# Side-chain swaps in a minibinder for thymidylate synthase

The target is a thymidylate synthase from Alphaproteobacteria, possibly one domain of the protein. Its site is mostly helical, with a strand and loops alongside, and mixes hydrophobic side chains with several charged ones. The binder is a helical protein of 86 residues. All structures and binding outcomes here are computer predictions, not measurements.

Target sequence: MVYSVSNPAAKTAGDEALYAAFDAFAANTGIGTTTTVANTIFPLEVYRKFGRGGLYERYDAEILPMVRTQWGTYFDRMIRRRDFKGKPLLMKTGEPVNPLDIVVEKLARRAATARGAKNHYEIPITDEAFEISTYLPERDCKLSRGGPCLSHLSFKVDHAGALRLTAIYRSHYYVERALGNLLGLARLQAFVAVEAGLDIGPLTCIALRAHLEPNLQGEDGGAVSAFLKAQGV

Starting binder: SVREIAKKIFRSDYSNVSFEELEKEVEEVLKDAEKEKNDDFAIAVALFLIDELMEFAEDNPEDKEKAKKIIAKVMKILIEAMFRKN

Here is the predicted structure of the unmutated complex.
Amino acid sequence: MVYSVSNPAAKTAGDEALYAAFDAFAANTGIGTTTTVANTIFPLEVYRKFGRGGLYERYDAEILPMVRTQWGTYFDRMIRRRDFKGKPLLMKTGEPVNPLDIVVEKLARRAATARGAKNHYEIPITDEAFEISTYLPERDCKLSRGGPCLSHLSFKVDHAGALRLTAIYRSHYYVERALGNLLGLARLQAFVAVEAGLDIGPLTCIALRAHLEPNLQGEDGGAVSAFLKAQGV
Amino acid sequence: SVREIAKKIFRSDYSNVSFEELEKEVEEVLKDAEKEKNDDFAIAVALFLIDELMEFAEDNPEDKEKAKKIIAKVMKILIEAMFRKN
Repeated sequence: MVYSVSNPAAKTAGDEALYAAFDAFAANTGIGTTTTVANTIFPLEVYRKFGRGGLYERYDAEILPMVRTQWGTYFDRMIRRRDFKGKPLLMKTGEPVNPLDIVVEKLARRAATARGAKNHYEIPITDEAFEISTYLPERDCKLSRGGPCLSHLSFKVDHAGALRLTAIYRSHYYVERALGNLLGLARLQAFVAVEAGLDIGPLTCIALRAHLEPNLQGEDGGAVSAFLKAQGV
Repeated sequence: SVREIAKKIFRSDYSNVSFEELEKEVEEVLKDAEKEKNDDFAIAVALFLIDELMEFAEDNPEDKEKAKKIIAKVMKILIEAMFRKN
């Protein structure tokens, strides 16, 4: 499942979130907002231009200063751990601590080990999960809006070598931004899968508090259906 | 294979193609992904194609309405795959 809502009163919340996401897209002005949201999670153009090897430093130096909010971006929080002054924490090698690249490295090593074991004797691929927190309580408790809505990422490889990504939104998940969030998460999942040599598996988005802005309330599937019909679909 | 299709799509640069070239690529990718018979992959491919078409529409305003028509087709495929999986 691509998304879920934890509120028990929301027996139709999954349908509402889906329609709200596509209603926001159906608005002619929604394309720019959708791509902007996706870029906060994974900057696909930077990856395509510079590859994995150039992605992190180019984003940190050149993109983040132009696009950051008060708390930064989700991608920045995946690739850096920063002190209170915004300086990247460093490993002993002098390289910045990069949680995302550590996950890719660990998954790539396990994928390579699994292939080698298959040639000589079997070592089963276990249900291992790798975690990245994008909400940092020590840093974020002072923010006026309560910090980033996307709080946590979990990467898990199943027995077939398919990469599952689960994303947890802990605060005010705005359903009108759901498509941009889905696109960004799909980019991130594909990046990790491609760089680690894994297949793409399920993408799950869990929203602990889902909110629907008033502009999208009161519509069932009508706006999405009307858009599809107007486009000849 | 799923991995090879994903590598091709994820690493491709569509910034300098015409709308007609992009439309043709979208149809080929959808056809190739359908052959894999994998709903998780089909959903991922549909999301990627919507993403590329949105970026194209942003960069090419003269083709925006044509891009939206293809986006609508891919969105229908995405919605059907999501409901089929559930």

Each variant carries a few binder swaps and is compared with the best design so far, initially the starting binder.

Variant 1. A44H in helix 3 and A72L in helix 4 are together expected to enhance affinity. Binder H44 keeps alanine's contact with target I200 and adds a hydrogen bond to Q189, which a methyl group cannot make. Binder position 72 trades target F227, Q231 and V233 for A26 as the pose shifts. Either swap could supply the gain, and both are carried forward.

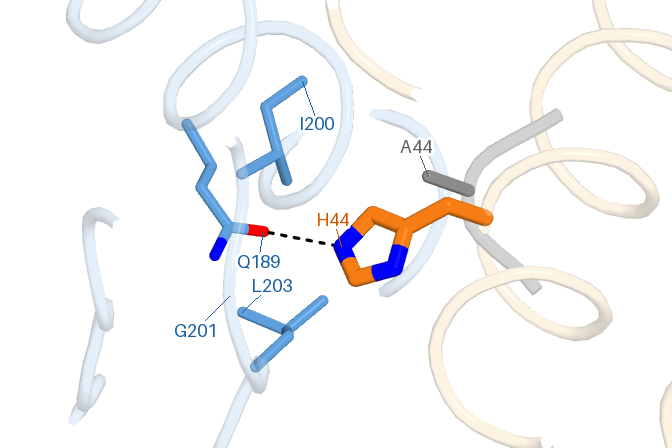
A44H near target Q189 and I200, with the old side chain gray, the new one orange and target residues blue. These views use one predicted model apiece and draw its polar contacts as dashes; a bond that most other predictions lack is treated as absent in the text.

Variant 2. The combination of V2T (helix 1), A57V (helix 3) and I71M (helix 4) is predicted to be harmful. Binder T2 gives up packing on target I200 for a hydrogen bond to D199, and position 71 moves from target I31 to F25. Position 57 still only grazes target I31. The polar bond may not repay the lost packing, and the swaps are dropped.

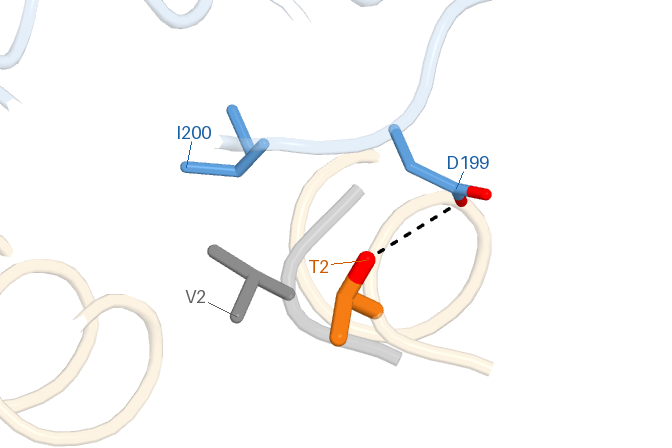
V2T beside target D199 and I200.

Variant 3. With K7R in helix 1 and I71K and K76H in helix 4, expected affinity falls sharply. The pose shifts, binder R7 loosens from target V194, and K71 leaves target I31. A charge in place of that isoleucine plausibly costs more than binder H76 earns by packing on target Y19 and hydrogen bonding to D23. None is kept.

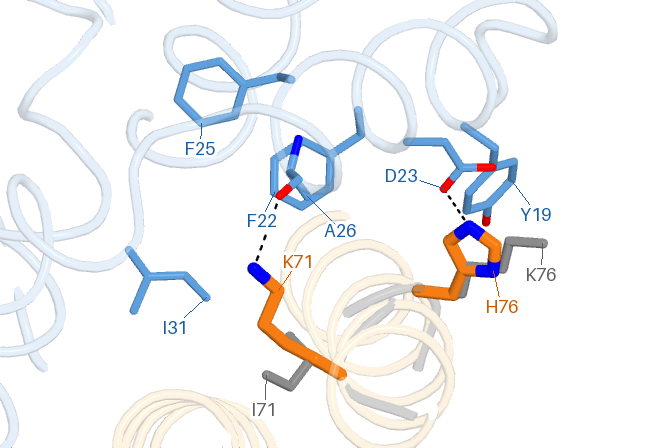
K76H and I71K with target Y19, D23, F25 and I31.

Variant 4. A6S (helix 1), E58L (helix 3) and K76R (helix 4) leave predicted affinity about the same. Binder L58 adds target G32 to glutamate's contacts with I31 and T35, while positions 6 and 76 remain marginal. The hydrogen bond from binder H44 to target Q189 disappears, perhaps offsetting the extra packing. The variant 1 design stands.

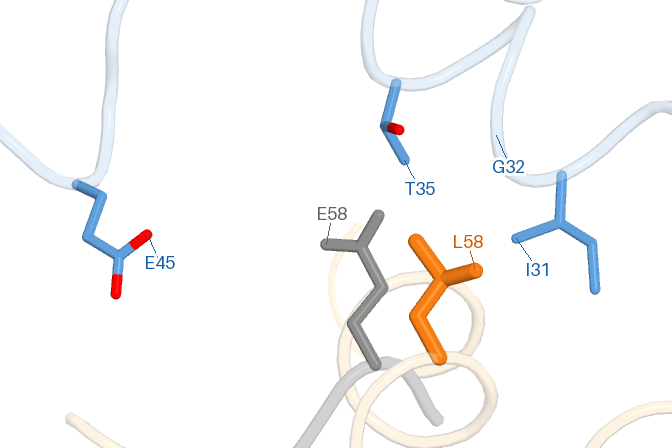
E58L near target I31, G32 and T35.

Variant 5. A6S and K76R, now with N86M at the binder's C-terminus, are expected to reduce affinity. Binder M86 loses asparagine's faint contact with target Q231, and elsewhere L47 leaves target L182. Comparison with variant 4 casts suspicion on N86M, but E58L is also absent, so the cause is unresolved. The set is discarded.

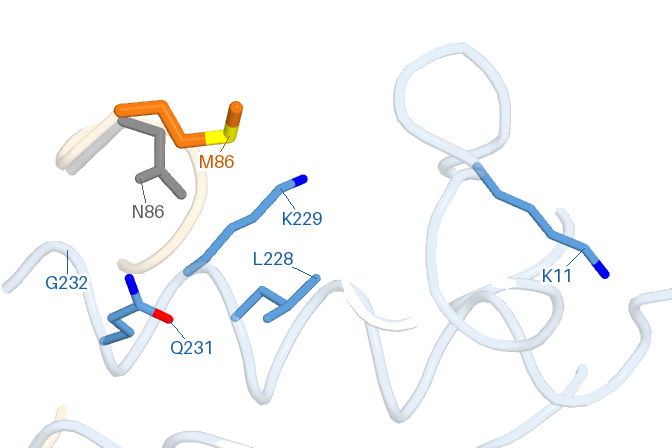
N86M near target Q231 and G232.

Variant 6. F48Q in helix 3 plus K76R is predicted to be harmless, with no gain. Binder Q48 lacks the ring's packing on target A186 and A190, while R76 forms a salt bridge to target D23 in a shifted pose. New polar contacts may balance the lost hydrophobic ones. Neither swap is adopted.

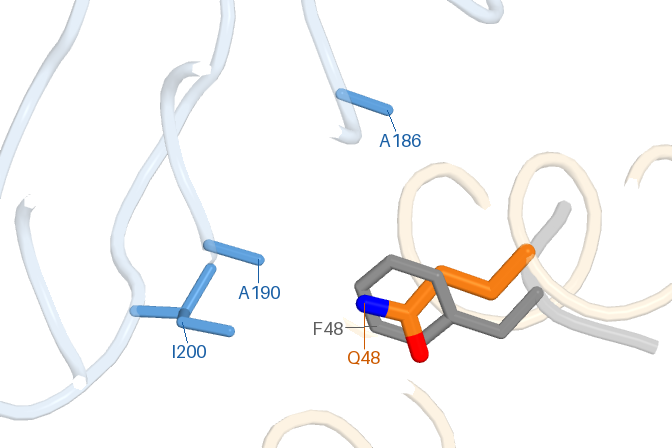
F48Q with target A186, A190 and I200.

Variant 7. Little change in affinity is expected from F48L with F83K (helix 4). As the pose shifts, binder L48 keeps target A186 but loses A190, and K83 keeps target Y19 but loses D15. Neither aromatic ring seems essential. The best design so far is unchanged.

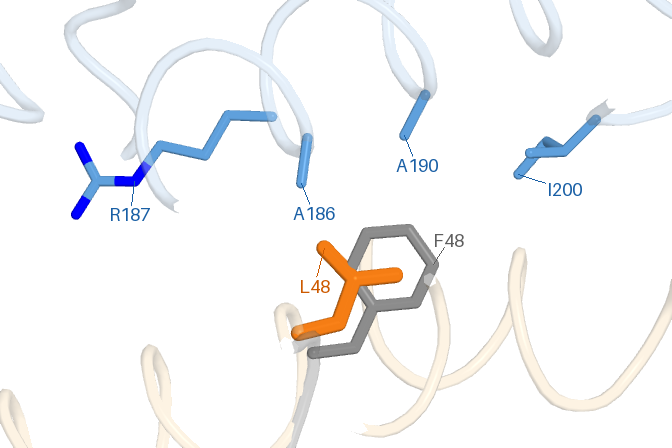
F48L with target A186 and A190.

Variant 8. K7I and D40L (helix 3) are predicted to be harmful. Binder I7 packs on target V194 as lysine does, but L40 loses aspartate's contact with target P202. The added hydrophobic surface apparently finds no new partner, and both swaps are dropped.

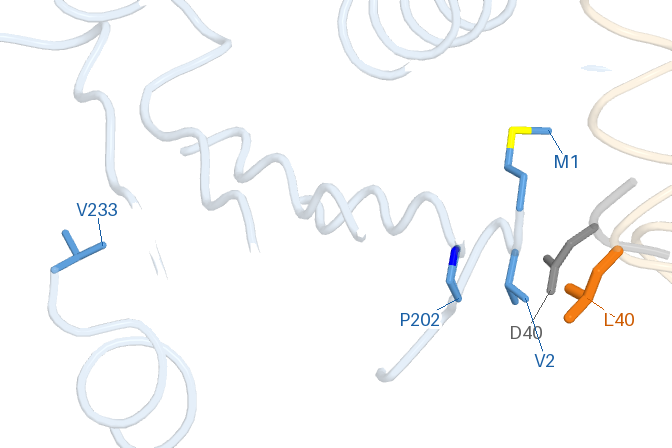
D40L near target P202.

Variant 9. I50R (helix 3), K85A (helix 4) and N86M are expected to reduce affinity greatly. No reliable pose emerges, so only the old contacts can be read. Binder I50 packs on target L179 and L183, an unlikely home for a charge, and K85 donates a hydrogen bond to the backbone of target Q231, which alanine cannot. Nothing carries forward.

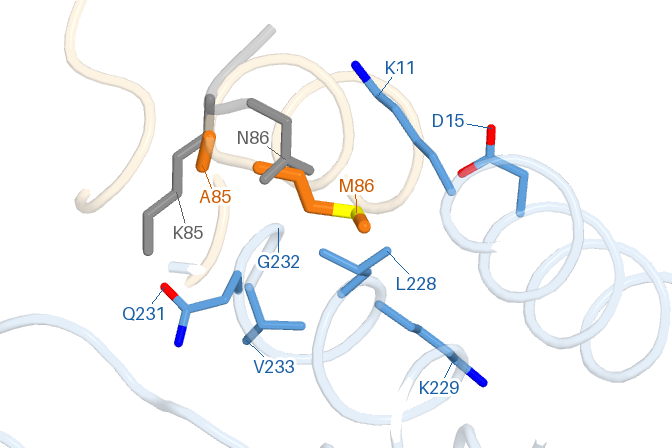
N86M and K85A laid onto the earlier design's pose, near target Q231 and G232.

Variant 10. A large predicted loss of affinity follows L47A (helix 3), I71V and F83A. Binder L47 lies against target L182, L183 and A186, a patch alanine hardly reaches. Position 71 moves from target I31 to F25, and position 83 loses target Y19. Shrinking three hydrophobic side chains probably leaves the interface underfilled, and the set is rejected.

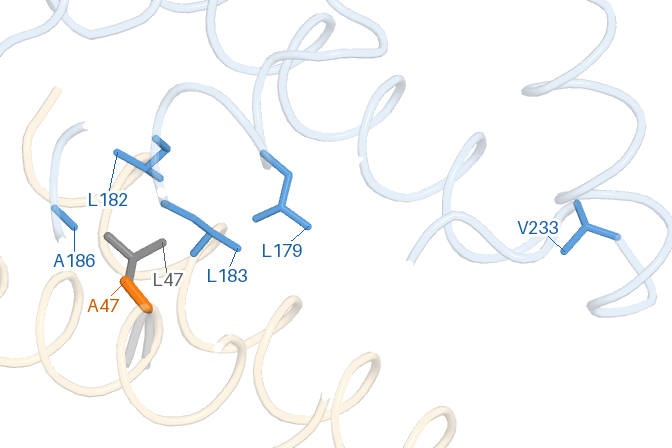
L47A facing target L182, L183 and A186.

Variant 11. I9Y (helix 1) with I43N and I50K (helix 3) is predicted to be very harmful. The complex cannot be placed with confidence. In the best design so far, binder I9 bonds to target R48 through its backbone, and I43 has no stable target contact. As in variant 9, a charge replaces I50 beside two target leucines, a likely but unisolated cause. These swaps are abandoned.

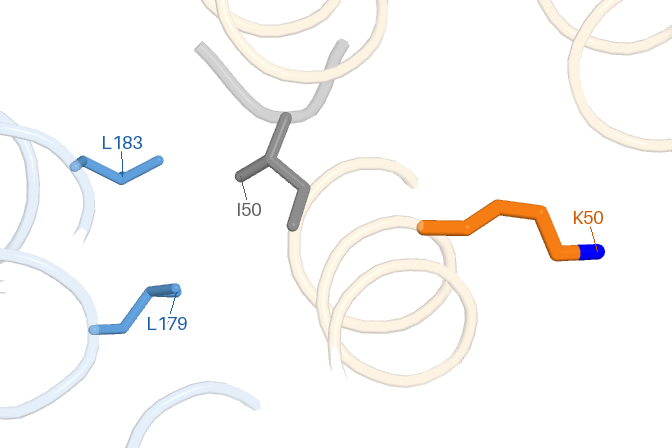
I50K laid onto the earlier design's pose, beside target L179 and L183.

Variant 12. D40E and E52F, both in helix 3, are expected to leave affinity essentially unchanged. The longer binder E40 keeps target P202 and reaches the backbone of L203 with a hydrogen bond, while F52 forfeits the salt bridge to target R48. The effects may cancel, and neither swap is retained.

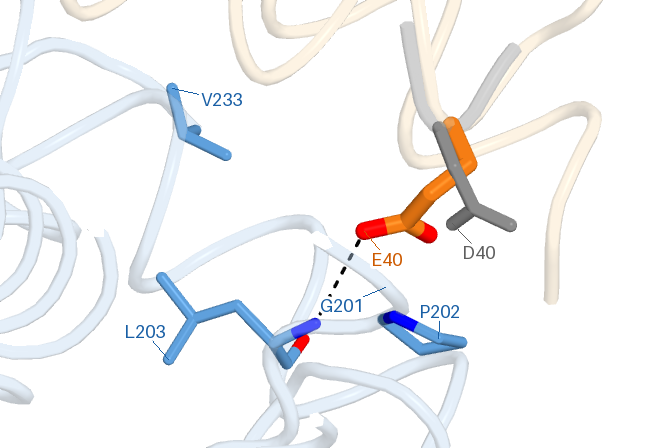
D40E with target P202 and L203.

Variant 13. Taken together, R11L (helix 1), K64L and K85R (helix 4) are predicted to be helpful. Binder L11 packs on target V194, a suitable nonpolar partner, where arginine has no lasting contact. Binder R85 moves its hydrogen bond from the backbone of target Q231 to that of L203, while L64 loosens from target I31. Binder K7 also gains a salt bridge to target D199, packing on I200 and a bond to the L198 backbone. The credit cannot be divided, and all three swaps join the best design so far.

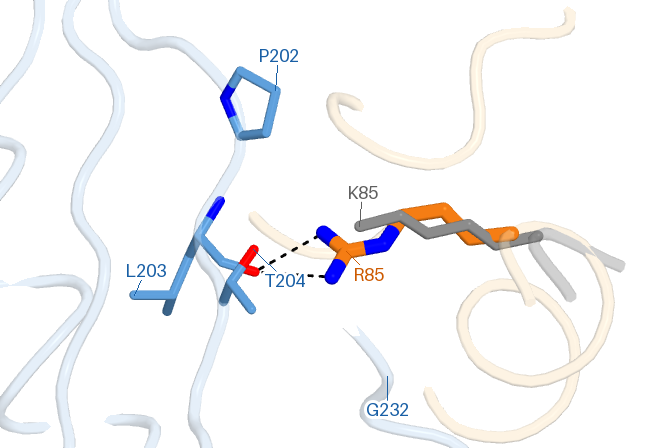
K85R near target L203 and T204, with the old binder laid onto the new pose.

Variant 14. K68E and I79L, both in helix 4, are predicted to be neutral. Binder position 68 only brushes target I31 with either charge. Binder L79 adds target F22 to the existing L18 contact, suggesting that either isomer suits this hydrophobic surface. The variant 13 design stands.

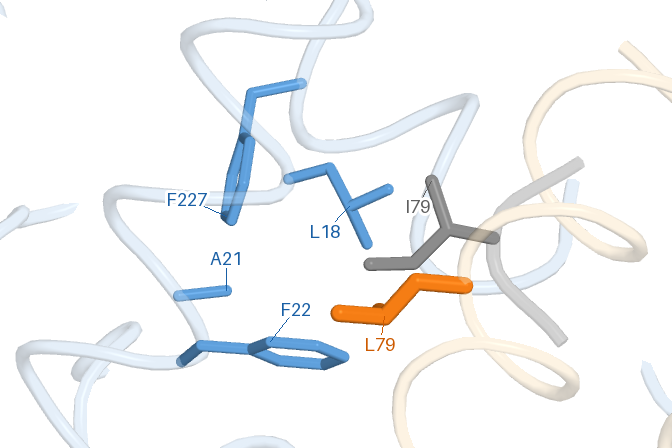
I79L against target L18 and F22.

Variant 15. Expected affinity holds steady with E55R (helix 3) and R85T. Binder R55 turns a like-charge approach to target E45 into a salt bridge, but now sits near target R48 and R187, probably exchanging one repulsion for another. The shorter binder T85 loses the bond to the target L203 backbone. Neither swap is taken up.

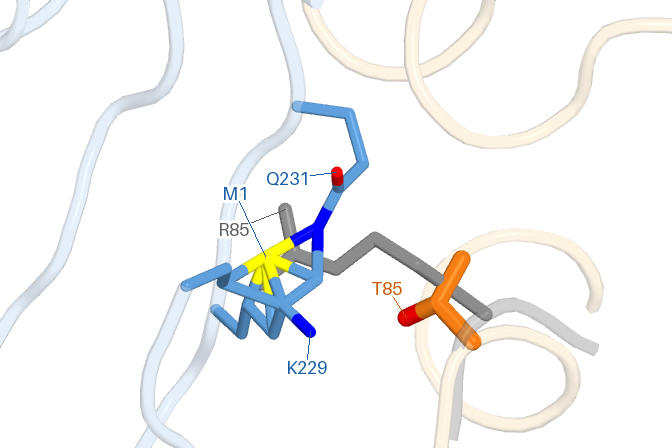
R85T near target M1 and Q231, with the old binder laid onto the new pose.

Variant 16. K76P and M82F, both in helix 4, are expected to reduce affinity. Binder F82 keeps target L182 and exchanges Q231 for L18, while position 76 has no stable contact before or after. The contacts do not explain the loss, although proline may disturb the helix. Both are dropped.

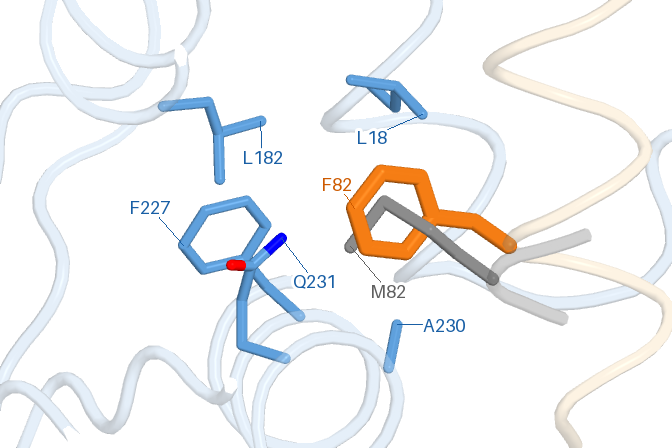
M82F among target L18, L182 and Q231.

Variant 17. R3K (helix 1), K7R and I71V are predicted to be harmful. Binder K3 gains a salt bridge to target D199 but loses arginine's bond to the I200 backbone. Binder R7 retains only target V194, giving up L198, D199 and I200, and V71 settles on target F25. A weaker hold on this target loop is a plausible cause. None is kept.

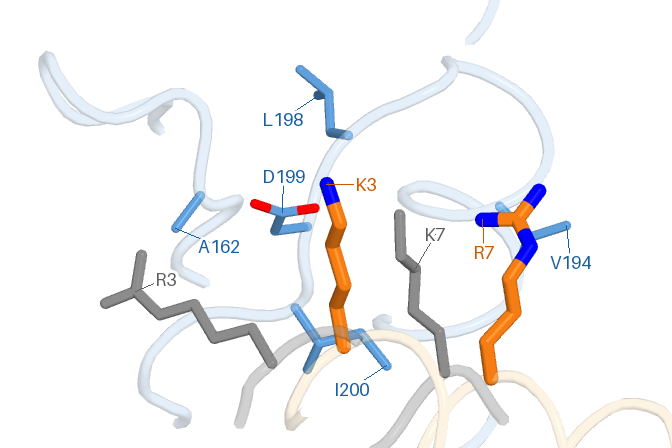
K7R and R3K beside target V194, L198, D199 and I200.

Variant 18. L47F, E52I and F83N are expected to reduce affinity severely. Binder F47 touches the same target residues as leucine, I52 loses the salt bridge to target R48, and N83 grazes target D15. Elsewhere, binder K7 and L11 lose contacts. Since other swaps at 52 and 83 appear in neutral variants, a poorly fitting ring at 47 is a reasonable guess. The set is rejected.

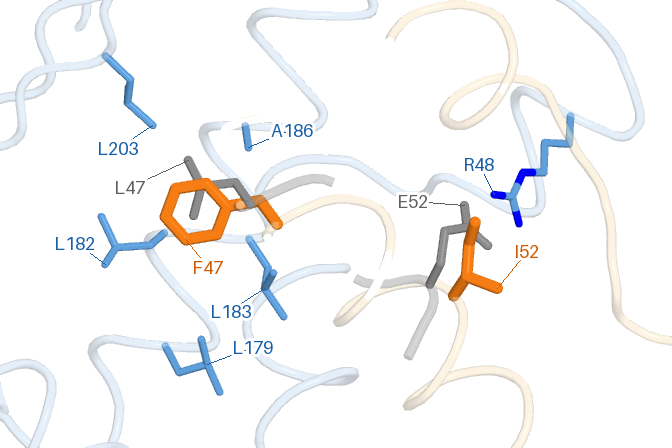
L47F and E52I with target R48, L182, L183 and A186.

The best design overall is variant 13, which carries R11L, A44H, K64L, A72L and K85R. It has a confidently modelled interface and is predicted to bind better than the starting binder.

Final binder: SVREIAKKIFLSDYSNVSFEELEKEVEEVLKDAEKEKNDDFAIHVALFLIDELMEFAEDNPEDLEKAKKIILKVMKILIEAMFRRN

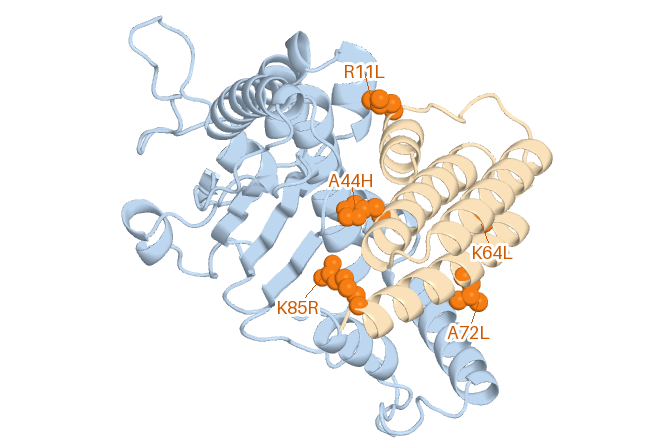
The final complex, with the target pale blue, the binder pale orange and side chains that differ from the start as orange spheres.

The predictions favor a hydrophobic center with polar contacts around it, although every swap is tested in company. Binder L47 and I50 supply medium aliphatic side chains for the target surface around L182, L183 and A186. Binder F10 lies across target L44, Y47 and F191, L11 covers V194, and L72, M75 and I79 meet L18 and F22. Around these, the favored design uses binder H44 to hydrogen bond with target Q189, R3 and K7 to hold the loop from L198 to I200, and D51 and E52 to pair with R187 and R48. Binder R85 reaches the target L203 backbone, though that bond appears replaceable.

Positions 48, 58, 68 and 83 seem more permissive. The predictions argue against a positive charge at binder position 50, alanine or phenylalanine at 47, and proline within helix 4. They also favor keeping K7 and I71, since every variant that replaces either is expected to bind more weakly.